User: A tyrosine on one of the target's helices lies where all three binding loops of a nanobody meet. The target is an ArnR1-like winged helix-turn-helix domain-containing protein from a Desulfurococcaceae archaeon.

Target sequence: MMKRCIHDVVYDILLSITNAGRPLKSRVCLASNLPLDRCERLLKVMEEYGLIYSRIIEGRRVYVLTERGYQYMGIYESLRDIFPLHYKPT

Starting nanobody: DVQLVESGGGLVQPGGSLRLSCAYSGSSSIILSVDWYRQAPGKERELVAGIERFRRPGADSTNYADSVKGRFTISRDSAKNTVYLQMNSLKPEDTAVYYCNARVFRDEEEYNYWGQGTQVTVSS

This is the structural model for those sequences.
């Protein structure tokens, strides 16, 4: 059984942010299929590396992709096109 | 900084086929979507087909005007930075100048860039 690597998880998080009308931490982490504490640590690292940033909107933390975040998604998709690995996200 | 070049237009008989290309180049800006529009003489420019990235896991999202569904197919070749519009079963009412428009994410903003257009004429 093939597990997700870190890049698969990061891509899934970024995709959930692009598709959410209001990408709250709780919604993004629910979509990640990670335990909340691990998701929160990963989001912090992703923000430190400039893939996302957060804002407080109406008292809630909302995530937004950066240009680097979109670039990451594009590179990930290109790798998948070259070497299509299959994994089960659940 | 983003440049769009349309090609593949021409004269074709009714029922024929053409494949339009929209090649894009430029800086490291992120292309979010590409749309094909057309404008017939004396008419307003109208959306024909669109392809959007980052909406589905590893897949593009496509949409079509009702007048072209089942006849036209939009696709993207990321290796060539090109979007295609395959036009089948062409009708005289498809005669128009076809334009591509790219939606680009840059500097935390979205911008649209237009190509110069390519003529498609469907006549016997």
């Amino acid at each position: 059984m093939m597990k997700r690597c870190i890049h698969d998880v990061v891509y899934d998080i970024l995709l959930s942010i692009t598709n959410a009308g209001r990408p709250l931490k709780s919604r993004v982490c629910l979509a990640s299929n990670l335990p909340l504490d691990r998701c929160e640590r990963l989001l912090k690292v992703m923000e430190e590396y400039g893939l996302i940033y957060s804002r407080i909107i109406e008292g809630r933390r909302v995530y937004v992709l950066t240009e680097r975040g979109y670039q990451y998604m594009g590179i990930y998709e290109s790798l998948r096109d070259i070497f299509p690995l299959h994994y089960k996200p659940t | 900084d983003v440049q769009l070049v349309e090609s593949g237009g021409g004269l074709v008989q009714p029922g024929g086929s053409l494949r339009l290309s929209c090649a894009y180049s430029g800086s490291s800006s992120i292309i979010l979507s590409v749309d094909w529009y057309r404008q017939a003489p004396g008419k307003e420019r109208e959306l024909v087909a669109g392809i959007e990235r980052f909406r589905r896991p590893g897949a593009d999202s496509t949409n079509y005007a009702d007048s072209v569904k089942g006849r036209f197919t939009i696709s993207r070749d990321s290796a060539k930075n090109t979007v295609y519009l395959q036009m089948n079963s062409l009708k005289p009412e498809d005669t128009a100048v076809y334009y591509c428009n790219a939606r680009v994410f840059r500097d935390e903003e979205e911008y649209n860039y237009w190509g110069q257009g390519t003529q498609v004429t469907v006549s016997s």

How do they fit together?

Expert: All structures and binding outcomes here are computed, not measured. Numbering runs sequentially along each chain, without an antibody scheme, and mutations are always in the binder.

That tyrosine is the target's Y70, covered by the binder's I30 and L32 in CDR1, F54 in CDR2 and F105 in CDR3. CDR2 also reaches the target helix carrying Y11, L15, T18 and N19. The starting nanobody is the initial running best.

User: What do E52P, R56K and P57R do in CDR2?

Expert: The variant is predicted to bind worse, with no reliable placement on the target. P57 originally rests on target L15, R56 grazes target Y11 and L15, and E52 has no lasting contact. Proline at 52 may distort the loop, though no mutation is isolated.

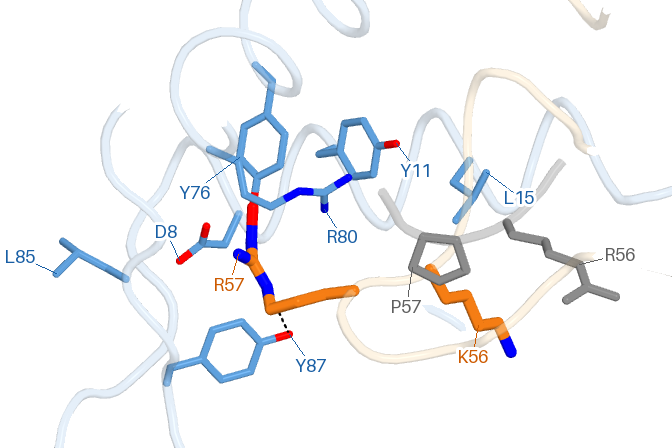
P57R and R56K near target Y11 and L15, with old side chains gray, new ones orange and target residues blue. Each close-up shows one of several predicted models, with close polar atoms joined by dashes; the discussion ignores those that don't recur across predictions.

User: And L32Y, R55E and R56D?

Expert: These rank worse, and the binding position becomes uncertain. L32 normally touches target Y70, and R55's backbone hydrogen-bonds to target N19. Turning both arginines acidic may suit a site containing the target's D12 and E77 poorly.

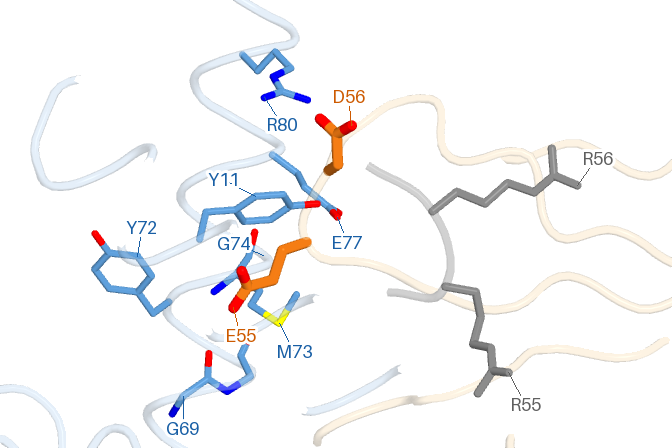
R55E and R56D overlaid on the earlier pose, with target Y11, E77 and R80.

User: What about R55K with G58L?

Expert: Predicted binding is essentially unchanged, so the running best stays. K55 only brushes target N19, L58 loses glycine's backbone hydrogen bond to target Y11, and P57 leaves target L15. Possibly in compensation, R53 forms a salt bridge with target E77, while R56 picks up target L15 and N19.

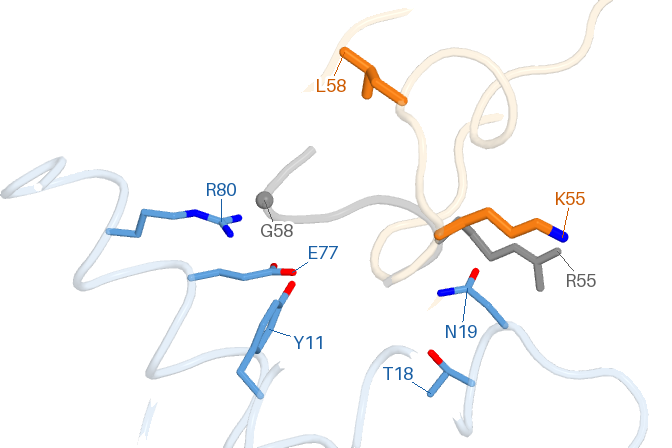
R55K and G58L with target Y11, N19 and E77.

User: How do S29N and F54S fare?

Expert: They are predicted to weaken binding, leaving no dependable pose. S29 in CDR1 has no persistent contact, but F54 lies against the target's Y70, M73, G74 and E77, with its backbone bonded to target T18. Serine probably leaves that surface uncovered.

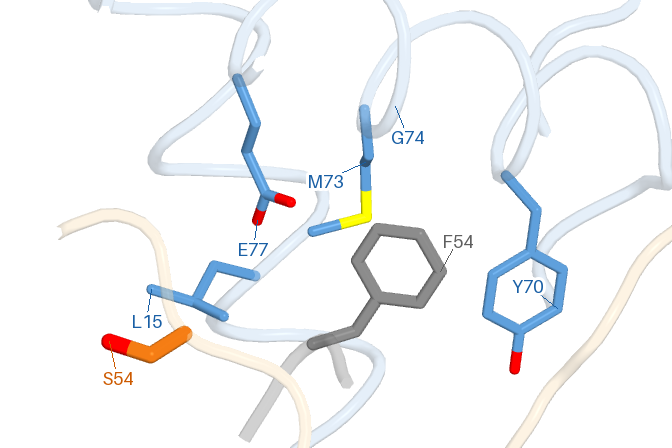
F54S overlaid on the earlier pose, with target Y70, M73 and G74.

User: And F54P with P57I?

Expert: This pair ranks worse and does not settle on the target. Proline lacks both F54's aromatic ring and its backbone NH, while isoleucine frees the backbone where P57 meets target L15. Either could disturb CDR2.

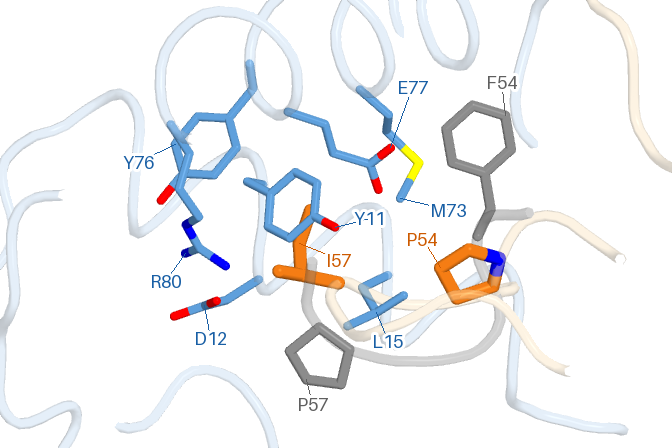
F54P and P57I overlaid on the earlier pose, with target L15 and M73.

User: What happens with R55K, R56K and P57H?

Expert: This design is predicted to bind better and becomes the running best. Where proline touched only target L15, H57 rests against the target's Y11, L15 and Y87 and hydrogen-bonds to its D12 and Y87. K55 keeps the backbone bond to target N19 and adds a bond to target T18's backbone. K56 remains peripheral. A longer, polar side chain at 57 plausibly helps, but the mutations share the credit.

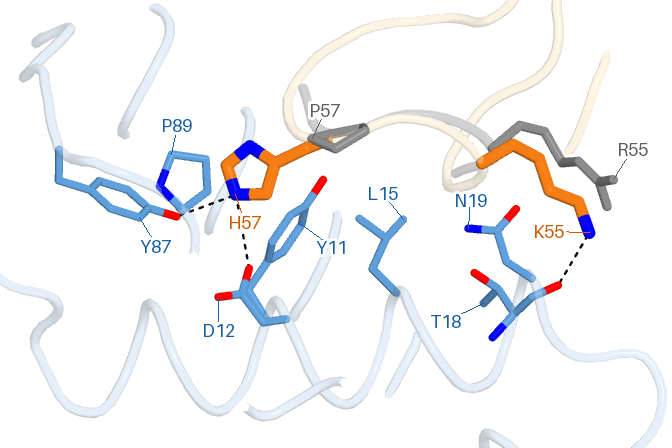
P57H and R55K with target D12, T18, N19 and Y87.

User: From there, what about F54L, K55W and H57M?

Expert: They rank far worse, with no trustworthy pose. Leucine offers the target's Y70 patch less surface than F54, tryptophan removes K55's amine near target T18, and methionine cannot reproduce H57's hydrogen bonds. Greasier side chains seem a poor trade here.

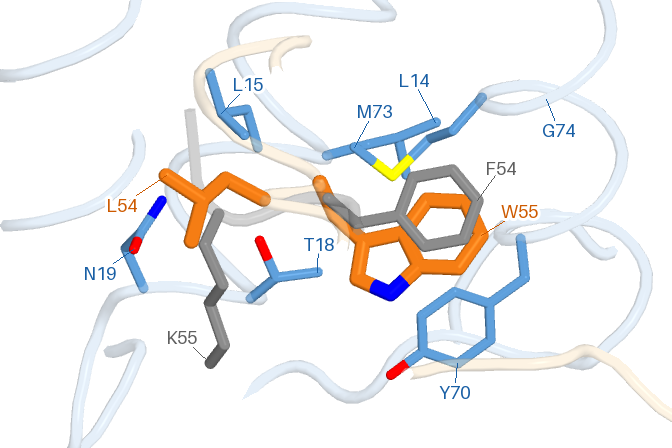
F54L and K55W overlaid on the earlier pose, with target T18, N19 and Y70.

User: And S28N, F54Y and H57F?

Expert: Binding is predicted to weaken sharply, and the placement is unclear. S28 in CDR1 only skims target E67. Tyrosine adds a hydroxyl that may not fit near target M73 and G74, while phenylalanine lacks the nitrogens H57 offers target D12 and Y87.

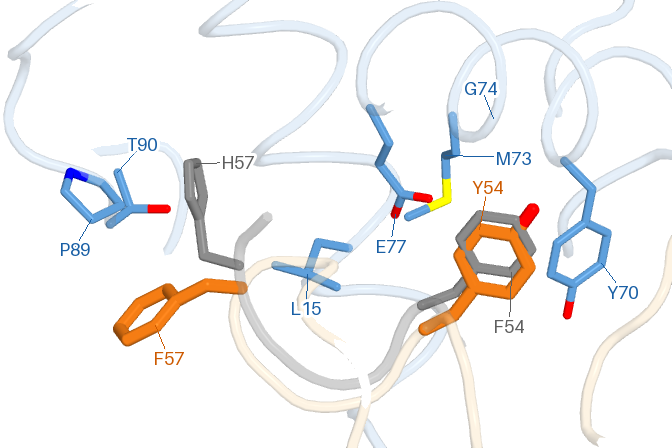
F54Y and H57F with target L15, Y70 and M73.

User: What do S28G, I30L and F54W give?

Expert: A design predicted to bind much worse, without a convincing pose. Leucine reshapes the side chain that meets target Y70 and Q71, glycine may loosen CDR1, and tryptophan could be too large for F54's place.

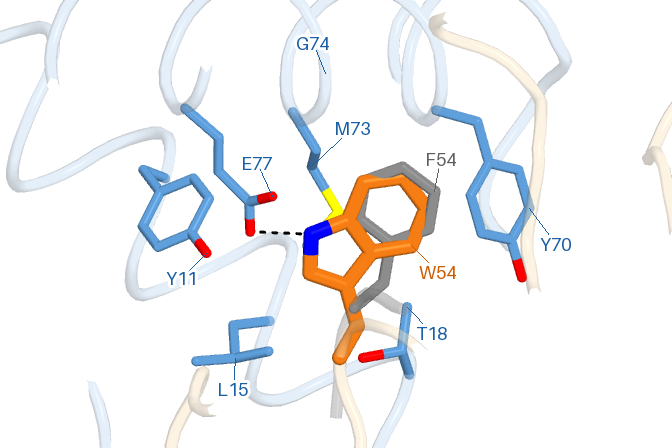
F54W with target Y70, M73, G74 and E77.

User: How about S28T, K56Y and F105G?

Expert: This step ranks far worse, and no clear arrangement emerges. S28 and K56 sit at the fringe, whereas F105 covers the target's T66, E67 and Y70. Stripping away that ring is a plausible cause.

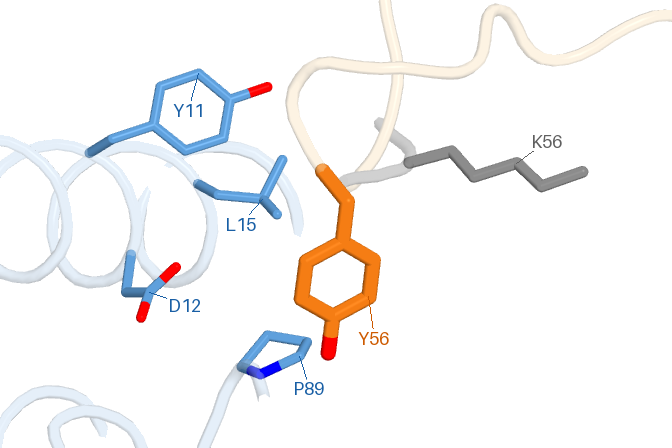
K56Y overlaid on the earlier pose, with target Y11 and L15.

User: And S28Y with F54V?

Expert: They are predicted to weaken binding greatly, leaving the pose unresolved. Valine is probably too short to span the target's Y70 to E77 as F54 does, though the added bulk near target E67 could also matter.

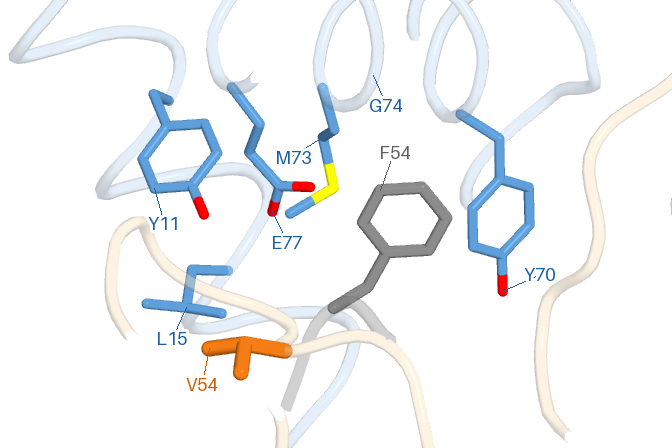
F54V overlaid on the earlier pose, with target Y70, M73 and E77.

User: What about I30H and H57Q?

Expert: The pair ranks much worse, with no reliable fit. Histidine puts a polar ring where I30 meets target Y70 and Q71. Glutamine can hydrogen-bond, but may not replace H57's packing against target Y11 and Y87.

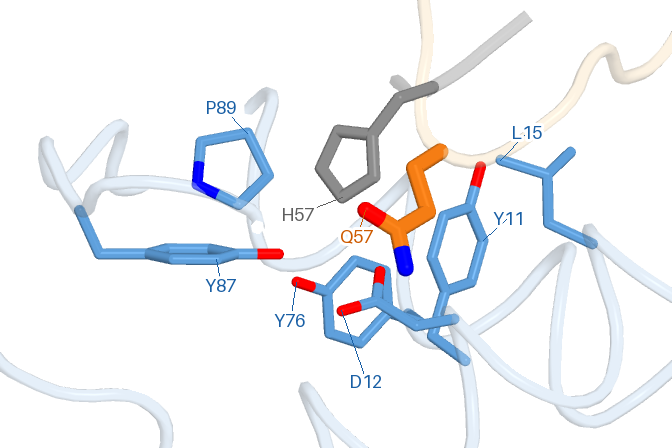
H57Q overlaid on the earlier pose, with target Y11, D12 and Y87.

User: And L32V, R53G and G58N?

Expert: This variant is predicted to bind far worse, and its position is uncertain. Valine shortens L32's reach toward target Y70. R53 only grazes target G74 and E77, and G58 bonds to target Y11 through its backbone, so those mutations might act through loop shape.

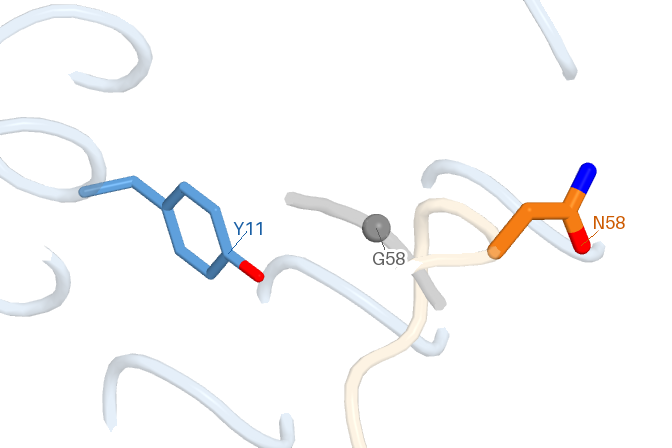
G58N overlaid on the earlier pose, with target Y11.

User: How do I30Q, R53F and H57Q compare?

Expert: They rank far worse, again without a settled pose. Position 30 turns polar beside target Y70, position 53 loses its charge near target E77, and H57's ring goes. Since H57Q accompanies a polar residue at 30 both times, their effects cannot be separated.

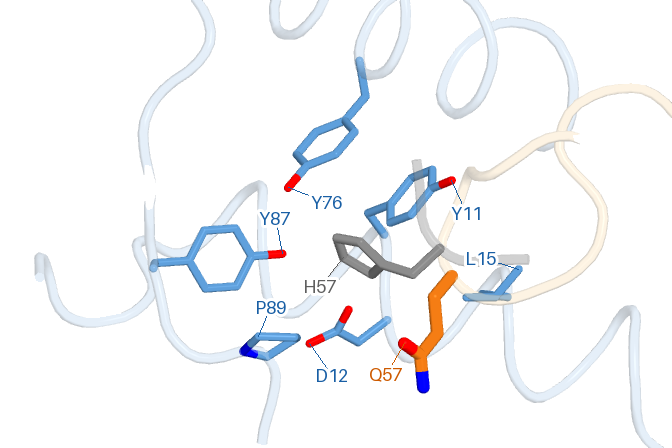
H57Q overlaid on the earlier pose, with target D12, L15 and Y87.

User: What of F54I, D107Y and E108N?

Expert: Predicted binding weakens substantially, and no pose is dependable. In CDR3, D107 sits near the like-charged target E67, and E108 skims the target's Y53 and L65 to E67. Any relief from removing those acids may be outweighed by losing F54's flat ring.

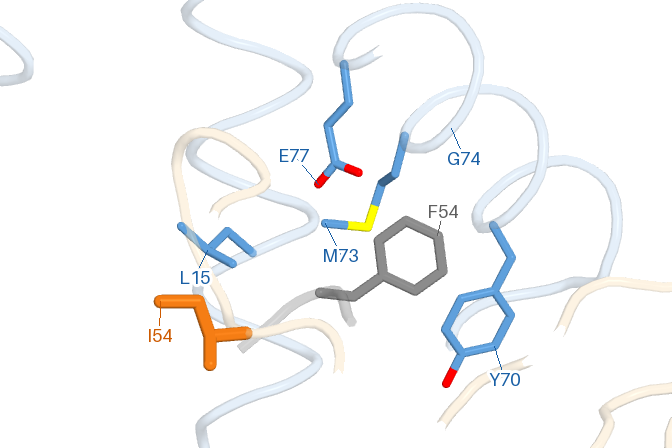
F54I overlaid on the earlier pose, with target Y70, M73 and G74.

User: And I30T, F105L and D107E?

Expert: These are predicted to bind worse. T30 keeps target Y70 but loses Q71, and L105 keeps target E67 and Y70 but loses T66. E107 only brushes target E67, and H57 gains a hydrogen bond to target R80. The smaller side chains at 30 and 105 probably cover too little.

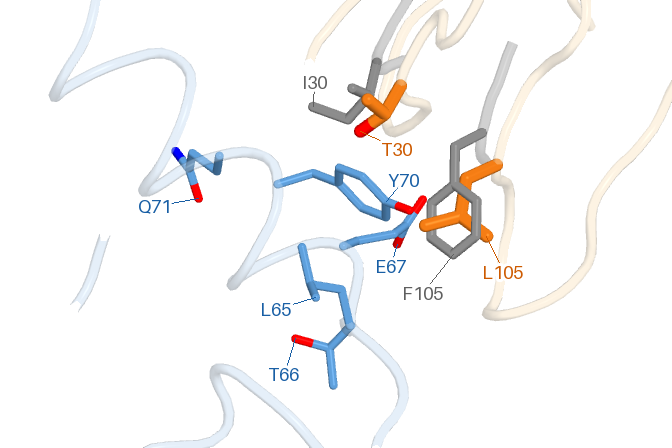
F105L and I30T with target T66, Y70 and Q71.

User: What happens with H57R and G58L?

Expert: They are predicted to strengthen binding greatly, giving a new running best. R57 gives up histidine's contacts with target Y11 and Y87 but keeps L15, forming a salt bridge with target D12 and a hydrogen bond to target Y76, despite the positive target R80 nearby. L58 retains the backbone bond to target Y11 and nestles against the target's Y11, Y76, E77 and R80.

Both residues appeared earlier without benefit: R57 alongside E52P and R56K, and L58 next to P57. Their value therefore seems to depend on the surrounding loop, perhaps on each other.

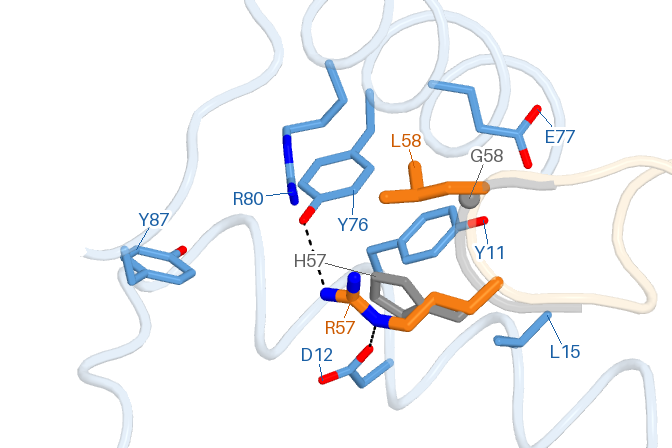
H57R and G58L with target Y11, D12, Y76 and R80.

User: And I30T, F54W and R57Q on that design?

Expert: They rank far worse, with no credible placement. Glutamine cannot form R57's salt bridge to target D12, while threonine and tryptophan alter the fit around target Y70. Any of these could contribute.

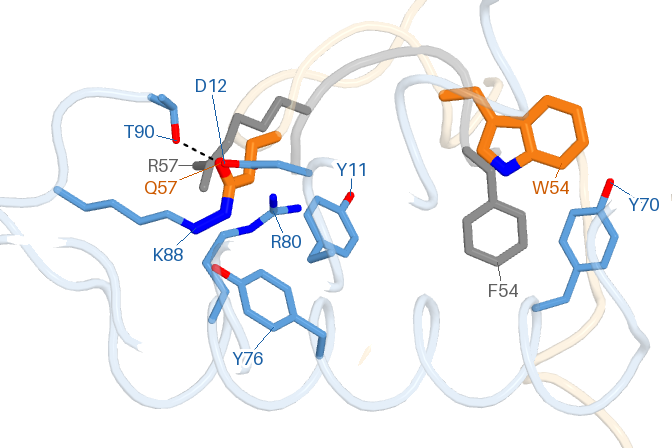
F54W and R57Q with target D12, Y70 and Y76.

User: Which design comes out best overall?

Expert: The one carrying R55K, R56K, P57R and G58L. It is predicted to bind far better than the start, with moderate confidence in its interface.

Final sequence: DVQLVESGGGLVQPGGSLRLSCAYSGSSSIILSVDWYRQAPGKERELVAGIERFKKRLADSTNYADSVKGRFTISRDSAKNTVYLQMNSLKPEDTAVYYCNARVFRDEEEYNYWGQGTQVTVSS

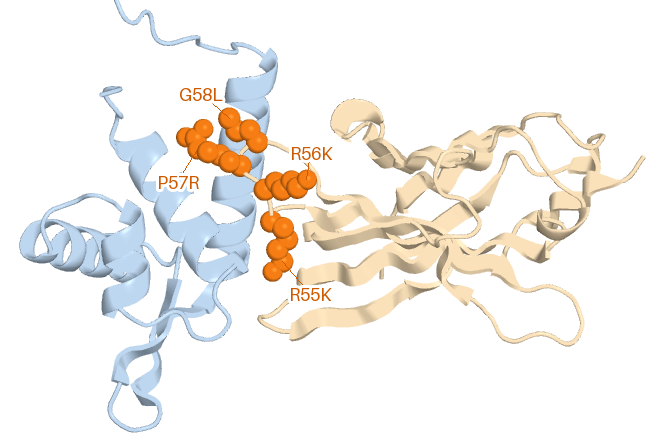
The final complex, with the target pale blue, the binder pale orange and side chains that differ from the start as orange spheres.

User: So what does this target want from a binder?

Expert: The predictions favor hydrophobic cover around target Y70 from the binder's I30, L32, F54 and F105. Every variant replacing F54 ranks worse, even with another aromatic, though each carries other mutations too.

In CDR2, they favor a lysine at 55 bonding to target T18 and N19, a long positive side chain at 57 reaching target D12, and, alongside it, a leucine at 58 against target Y11 and Y76.

They disfavor combinations that shrink the side chains around target Y70, make position 30 polar, put acids at 55 and 56, or introduce proline at 52 or 54.